# Designing a minibinder against a HicB-like antitoxin

The target was a HicB-like antitoxin of toxin-antitoxin system domain-containing protein from Pseudomonadota.

Target sequence: MHLRELLAIPYLLEAEAVEREPGEWLIRLTYPELQGCAAEGAVVEHALRDLERRRIDIIVGLVEQGRLPPIPRQPLATSDPVWTVRDLGLSERVTARLTTSNP

Starting binder: SIRFKLIMQPSNLSIEEIAKIIEEALKKAIEAVEEGEEEEEKEIEIEIEDEKVYVKFYVERIN

Modelled complex:
């Protein structure tokens, strides 16, 4: 299974919000099906971008170790993770693995 | 403190679209807590690019 397909695996998203002070919310996002994948922040979109960086780092790290991430569902056929990786500012090493024709 | 949990089925949505769903779920969760709900499963329907997305979440108050 190619890295591109592994980055297209849909995981259940869990979100929690804690009011630290009146009107101040901390948002915690997790992919509970992918161990260790969590991010938090006061702004939902920022926390979600951090979560996506974490997801990609975990999956790439597993592949580099010769391991597979959990696959609870089939990868989405229409996903193209290359633009997402570049939009998130991840390293060229990650991007290069996605642009090879057959990892 | 107030805590809520949203469980959303994965989809092929952009980061911005998912953030919109989470923000709307948070708004509904806050409204539910303000109305005195402590533990309740809620469902919202959000329309994104002419498609309907159904999201279930739990509201949990934590003292």
């Amino acid at each position: 299974m190619h890295l591109r397909e592994l980055l297209a695996i849909p995981y259940l998203l869990e979100a929690e919000a804690v009011e630290r002070e009146p009107g101040e919310w901390l948002i915690r996002l997790t992919y509970p099906e992918l161990q260790g994948c969590a991010a938090e922040g006061a702004v939902v979109e920022h926390a979600l971008r951090d979560l996506e960086r974490r997801r990609i780092d975990i999956i790439v790290g597993l592949v580099e170790q010769g391991r597979l991430p959990p696959i609870p569902r089939q990868p989405l056929a229409t996903s193209d993770p290359v633009w997402t990786v570049r939009d998130l500012g991840l390293s060229e090493r990650v991007t290069a693995r996605l642009t090879t024709s057959n990892p | 403190s107030i805590r809520f949990k949203l469980i959303m089925q994965p989809s092929n949505l952009s980061i911005e679209e998912i953030a919109k769903i989470i923000e709307e779920a948070l708004k509904k969760a806050i409204e539910a807590v303000e109305e005195g709900e402590e533990e309740e499963e809620k469902e919202i329907e959000i329309e994104i690019e002419d498609e309907k997305v159904y999201v279930k979440f739990y509201v949990e108050r934590i003292n």

All structures and binding outcomes here were predicted computationally, and none was measured in an experiment.

## The helix facing target V44 and E45

The first variant changed E to I at position 23 of the binder. Next to the reference (the best design so far, here the starting one), it was predicted to bind about equally well and was not kept. Both side chains rested against target V44 from the first helix, so the carbon stem of glutamate may already have supplied enough nonpolar contact.

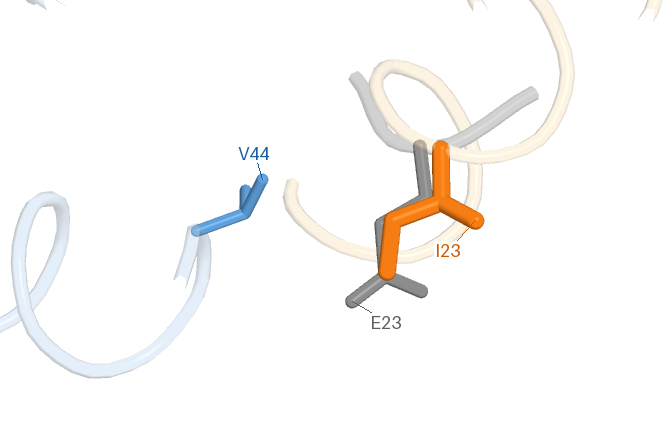
E to I at binder position 23 beside target V44, with the old side chain gray, the new one orange and target residues blue. Dashes in these pictures mark polar contacts in a single prediction; the description keeps to bonds found in a majority of the models.

Carrying A to H at position 19, the binder was predicted to be much like the reference, which stayed in place. Alanine touched target E45, and the larger histidine also reached V44. Meanwhile binder I22 lost contact with target L13, possibly offsetting that gain.

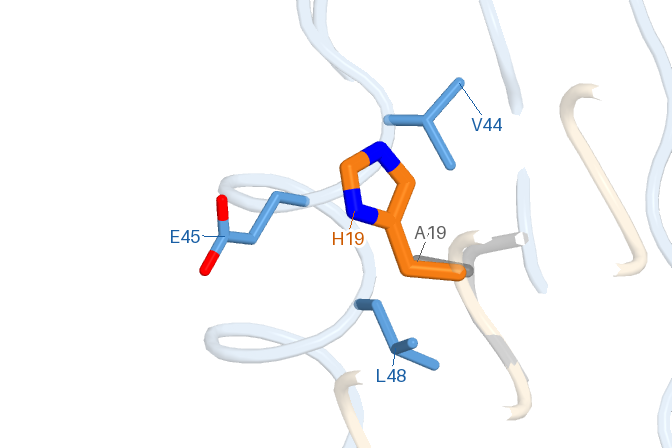
A to H at binder position 19, with target V44, E45 and L48.

## The first strand and its adjoining loop

The binder with M to F at position 8 was a comparable hit in the predictions, and methionine stayed. Both residues lay against target L13, and the aromatic ring found no additional partner.

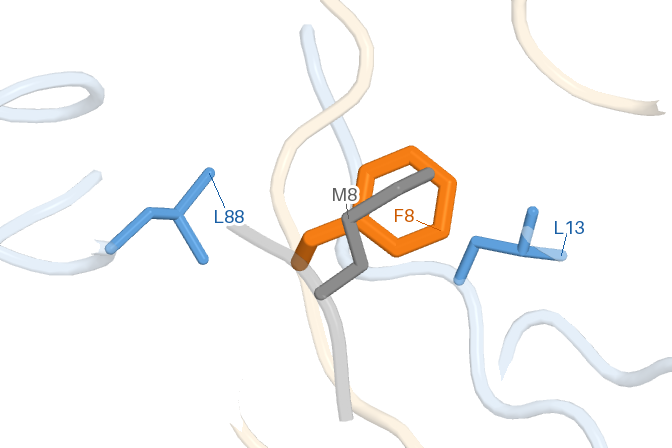
M to F at binder position 8, with target L13 and L88 and the old binder overlaid on the new pose.

For F to M at position 4, the computed verdict was beneficial, and this variant became the reference. Phenylalanine had only grazed target A15, whereas methionine settled against target A17 and formed a backbone hydrogen bond with it. Binder R3 gained a salt bridge to target E16 and binder L26 reached target W25, although binder I22 lost target L13. The slimmer, flexible side chain probably let the binder's strand pair more closely with the target's.

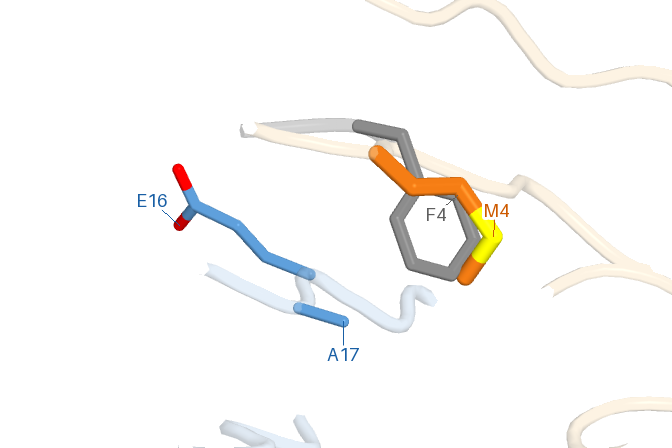
F to M at binder position 4, with target E16 and A17.

With Q to F at position 9, predicted affinity came out behind the reference. This loop residue only brushed target L12 before and after, so the ring apparently added hydrophobic surface without burying it. A new contact between binder I15 and target L88 did not rescue the variant.

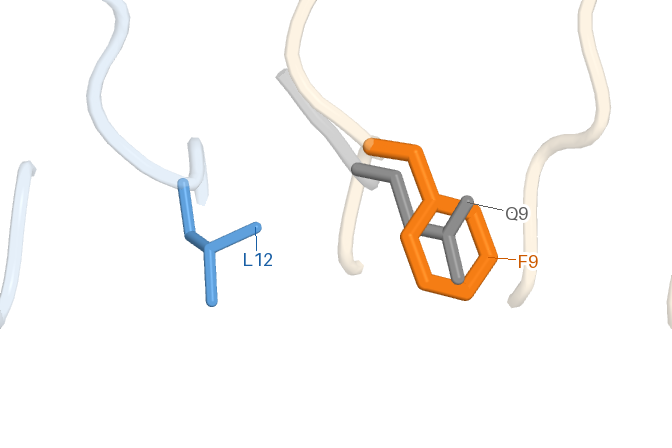
Q to F at binder position 9, with target L12.

Changing L to F at position 6 was predicted to reduce affinity relative to the reference. Leucine had both a packing contact and a backbone hydrogen bond with target A15, while phenylalanine made both with target L13. Neighboring backbone bonds moved in step, binder M4 going from target A17 to A15 and binder I2 from target E19 to A17. The strand had slipped by two residues, and the salt bridge between binder R3 and target E16 was gone. The ring may have been too bulky for the original alignment.

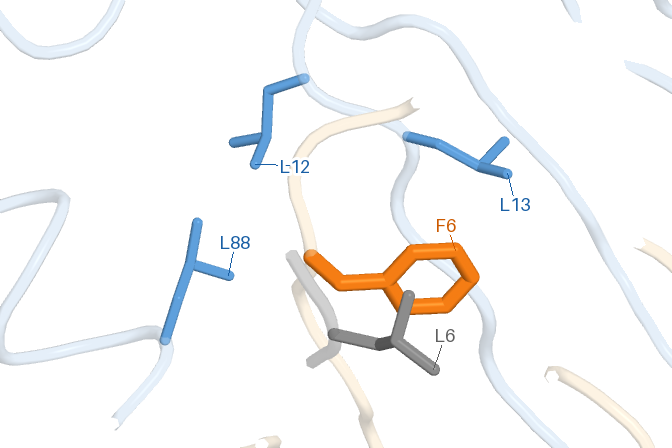
L to F at binder position 6, with target L12, L13 and L88 and the old binder overlaid on the new pose.

Next to the reference, the variant with Q to L at position 9 bound worse in the model. Glutamine's faint touch on target L12 gave way to no lasting contact. Both hydrophobic replacements had now lost ground, suggesting that this loop position suited a polar residue.

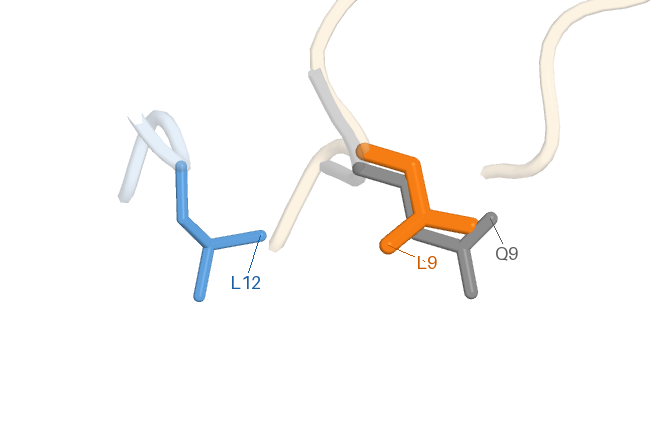
Q to L at binder position 9, with target L12.

Carrying R to N at position 3, the binder was expected to be weaker than the reference. Arginine had lain across target E16 and V18 and formed a salt bridge with that glutamate. The shorter, neutral asparagine still touched target E16 and hydrogen bonded to it, but this apparently could not replace arginine's charge and reach.

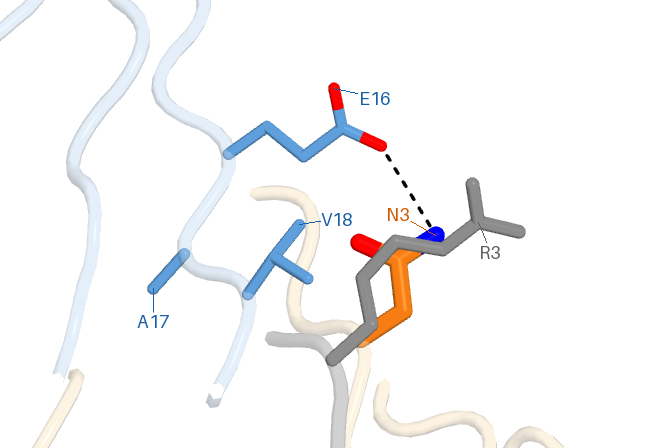
R to N at binder position 3, with target E16, A17 and V18.

The binder with R to E at position 3 was a weaker predicted hit than the reference. The salt bridge disappeared and the new glutamate hardly met target E16, consistent with repulsion between like charges. The pose also shifted, and binder P10 came away from target Y11, L12 and R73. The reference still carried only the methionine substitution at position 4.

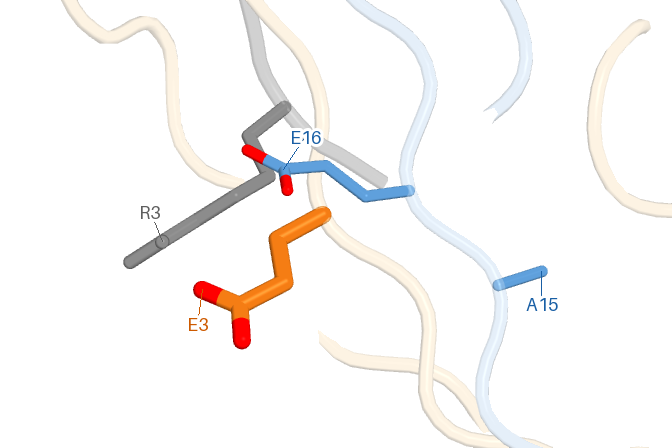
R to E at binder position 3, with target A15 and E16 and the old binder overlaid on the new pose.

## Helix and strand contacts at target W25, A15 and L48

For L to R at position 26, the computed verdict was strongly beneficial, and the variant became the reference, now carrying both M4 and R26. This helix position leaned on target W25 before and after. Elsewhere, binder S1 gained a hydrogen bond to the backbone of target E19, and binder I22 reached target L48. Arginine can lay its positive charge over a tryptophan ring, which might have helped, but the contacts did not establish that geometry.

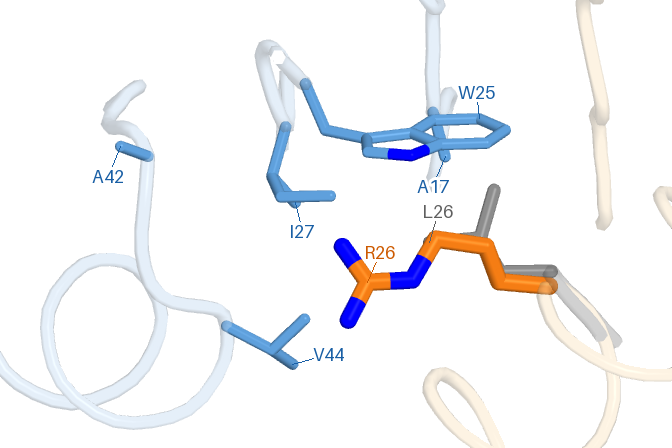
L to R at binder position 26, with target A17, W25, I27, A42 and V44.

With L to I at position 6, modelled affinity fell far behind the reference, so leucine stayed. The contacts did not explain the drop: isoleucine kept the packing and backbone bond with target A15, and binder R3 even gained contact with target V18. Taken with the phenylalanine result, this suggested a site sensitive to side chain shape, where hydrophobicity alone was not enough.

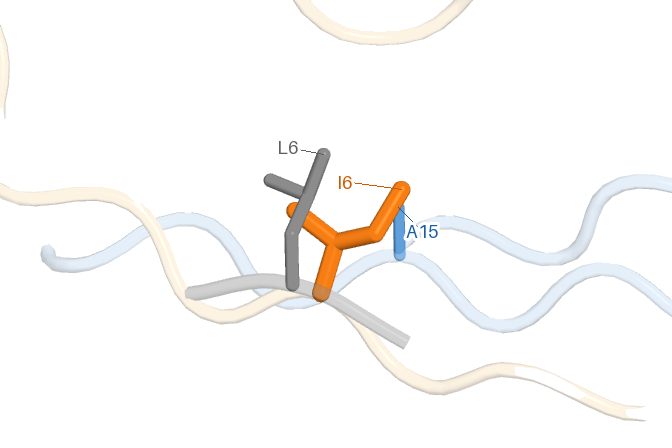
L to I at binder position 6, with target A15.

Changing I to V at position 18 was predicted to roughly preserve the reference's affinity, and it was not adopted. Valine met target L48 from the helix just as isoleucine had, so the extra carbon seemed dispensable.

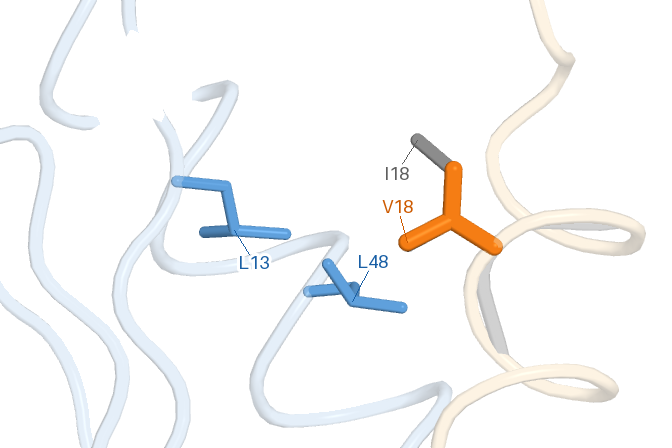
I to V at binder position 18, with target L13 and L48.

## Side chains along the strand and loop

Next to the reference, the variant with I to S at position 7 was modelled as binding about equally well. Isoleucine had only skimmed target L13 and E14, and serine did likewise while also brushing L12. With so little packing to lose, a small polar residue apparently served as well.

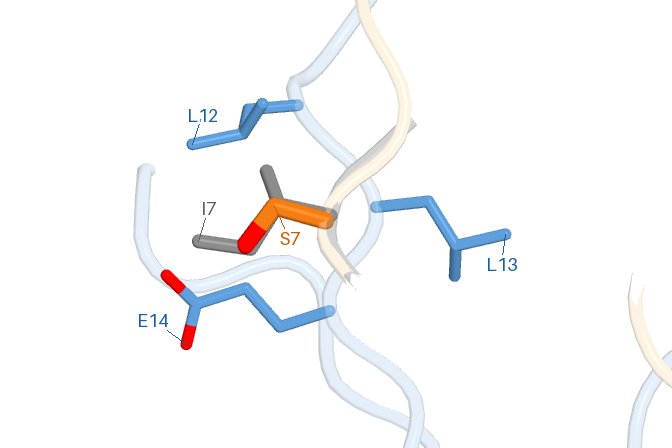
I to S at binder position 7, with target L12, L13 and E14.

Carrying I to L at position 7, the binder was expected to be little different from the reference. Leucine replaced those glancing contacts with packing against target L12, E14, D87 and L88. The broader footprint brought no predicted benefit, which fitted a position that contributed little through its side chain.

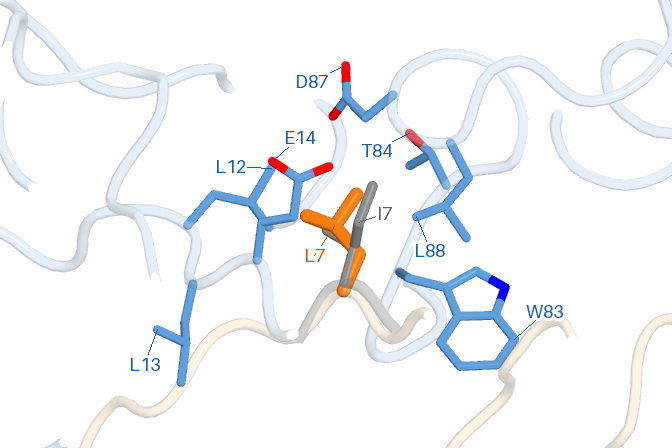
I to L at binder position 7, with target residues including L12, E14, D87 and L88 and the old binder overlaid on the new pose.

The binder with S to L at position 11 was a predicted hit on par with the reference. Serine sat at the edge of contact with target L76, and leucine found no consistent partner. This loop position seemed peripheral.

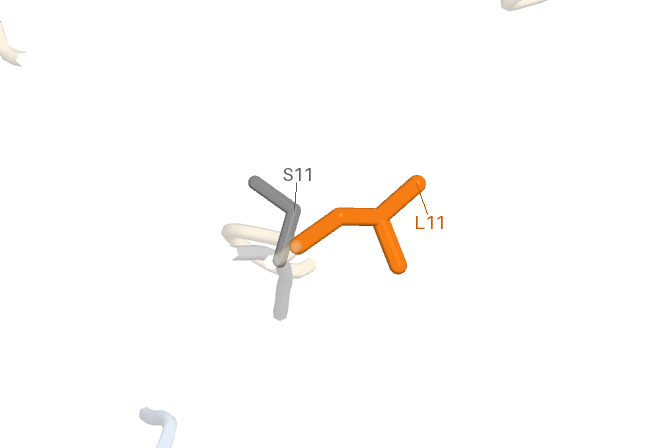
S to L at binder position 11, with no target residue near enough to draw.

For K to L at position 5, the computed verdict was that it made little difference. In the reference, lysine made only light contact with target E14, A15 and E16, while leucine sat more firmly against the two glutamates. The lysine held no salt bridge in that design, which may be why its charge was expendable.

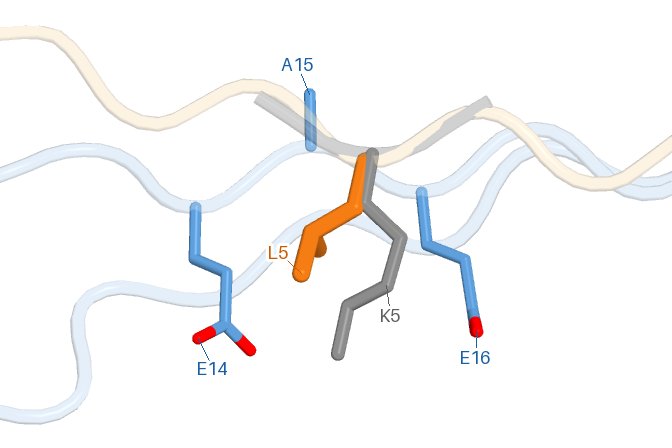
K to L at binder position 5, with target E14, A15 and E16 and the old binder overlaid on the new pose.

With R to K at position 3, predicted affinity came out about even with the reference. Lysine kept the packing and salt bridge with target E16 and also touched target V18. Set beside the asparagine and glutamate results, this pointed to a long, positively charged side chain as the useful feature.

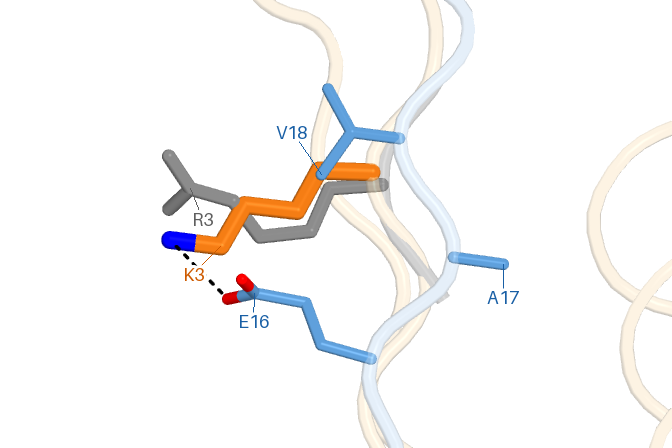
R to K at binder position 3, with target E16, A17 and V18.

## The whole interface

None of the neutral substitutions was carried forward. The best design contained F to M at position 4 and L to R at position 26. It was predicted to bind far better than the starting binder, with a confidently modelled interface.

Final binder: SIRMKLIMQPSNLSIEEIAKIIEEARKKAIEAVEEGEEEEEKEIEIEIEDEKVYVKFYVERIN

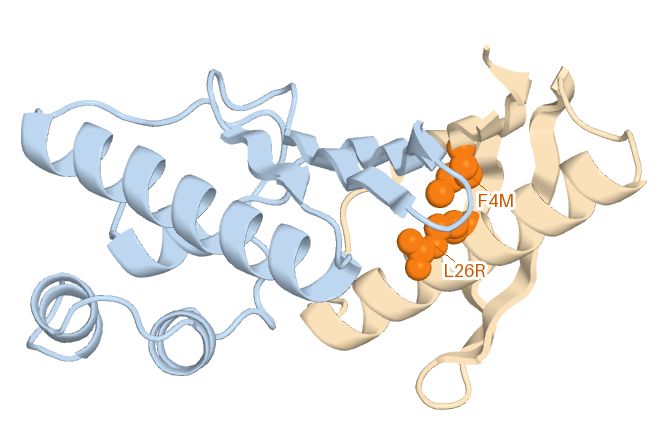
The final complex, with the target pale blue, the binder pale orange and the side chains that differ from the start as orange spheres.

The predictions favored a binder that paired a strand with the target's own, with backbone bonds from binder positions 2, 4, 6 and 8 to target E19, A17, A15 and L13, respectively. Position 4 preferred methionine to phenylalanine, position 6 preferred leucine, and position 8 accepted methionine or phenylalanine. Position 3 did best with arginine or lysine opposite target E16. Just beyond the strand, binder P10 nestled against target P10, Y11, L12 and R73, though it was never varied.

On the binder's helix, nonpolar I15, I18 and I22 covered target L48, with valine also tolerated at position 18. Binder R26 and I30 met target W25, and arginine was strongly favored over leucine at position 26. Binder positions 5, 7, 11, 19 and 23 were indifferent to the substitutions tried.

The choices to avoid, according to the predictions, were phenylalanine and especially isoleucine at binder position 6, asparagine or glutamate at position 3, and leucine or phenylalanine in place of the loop glutamine at position 9.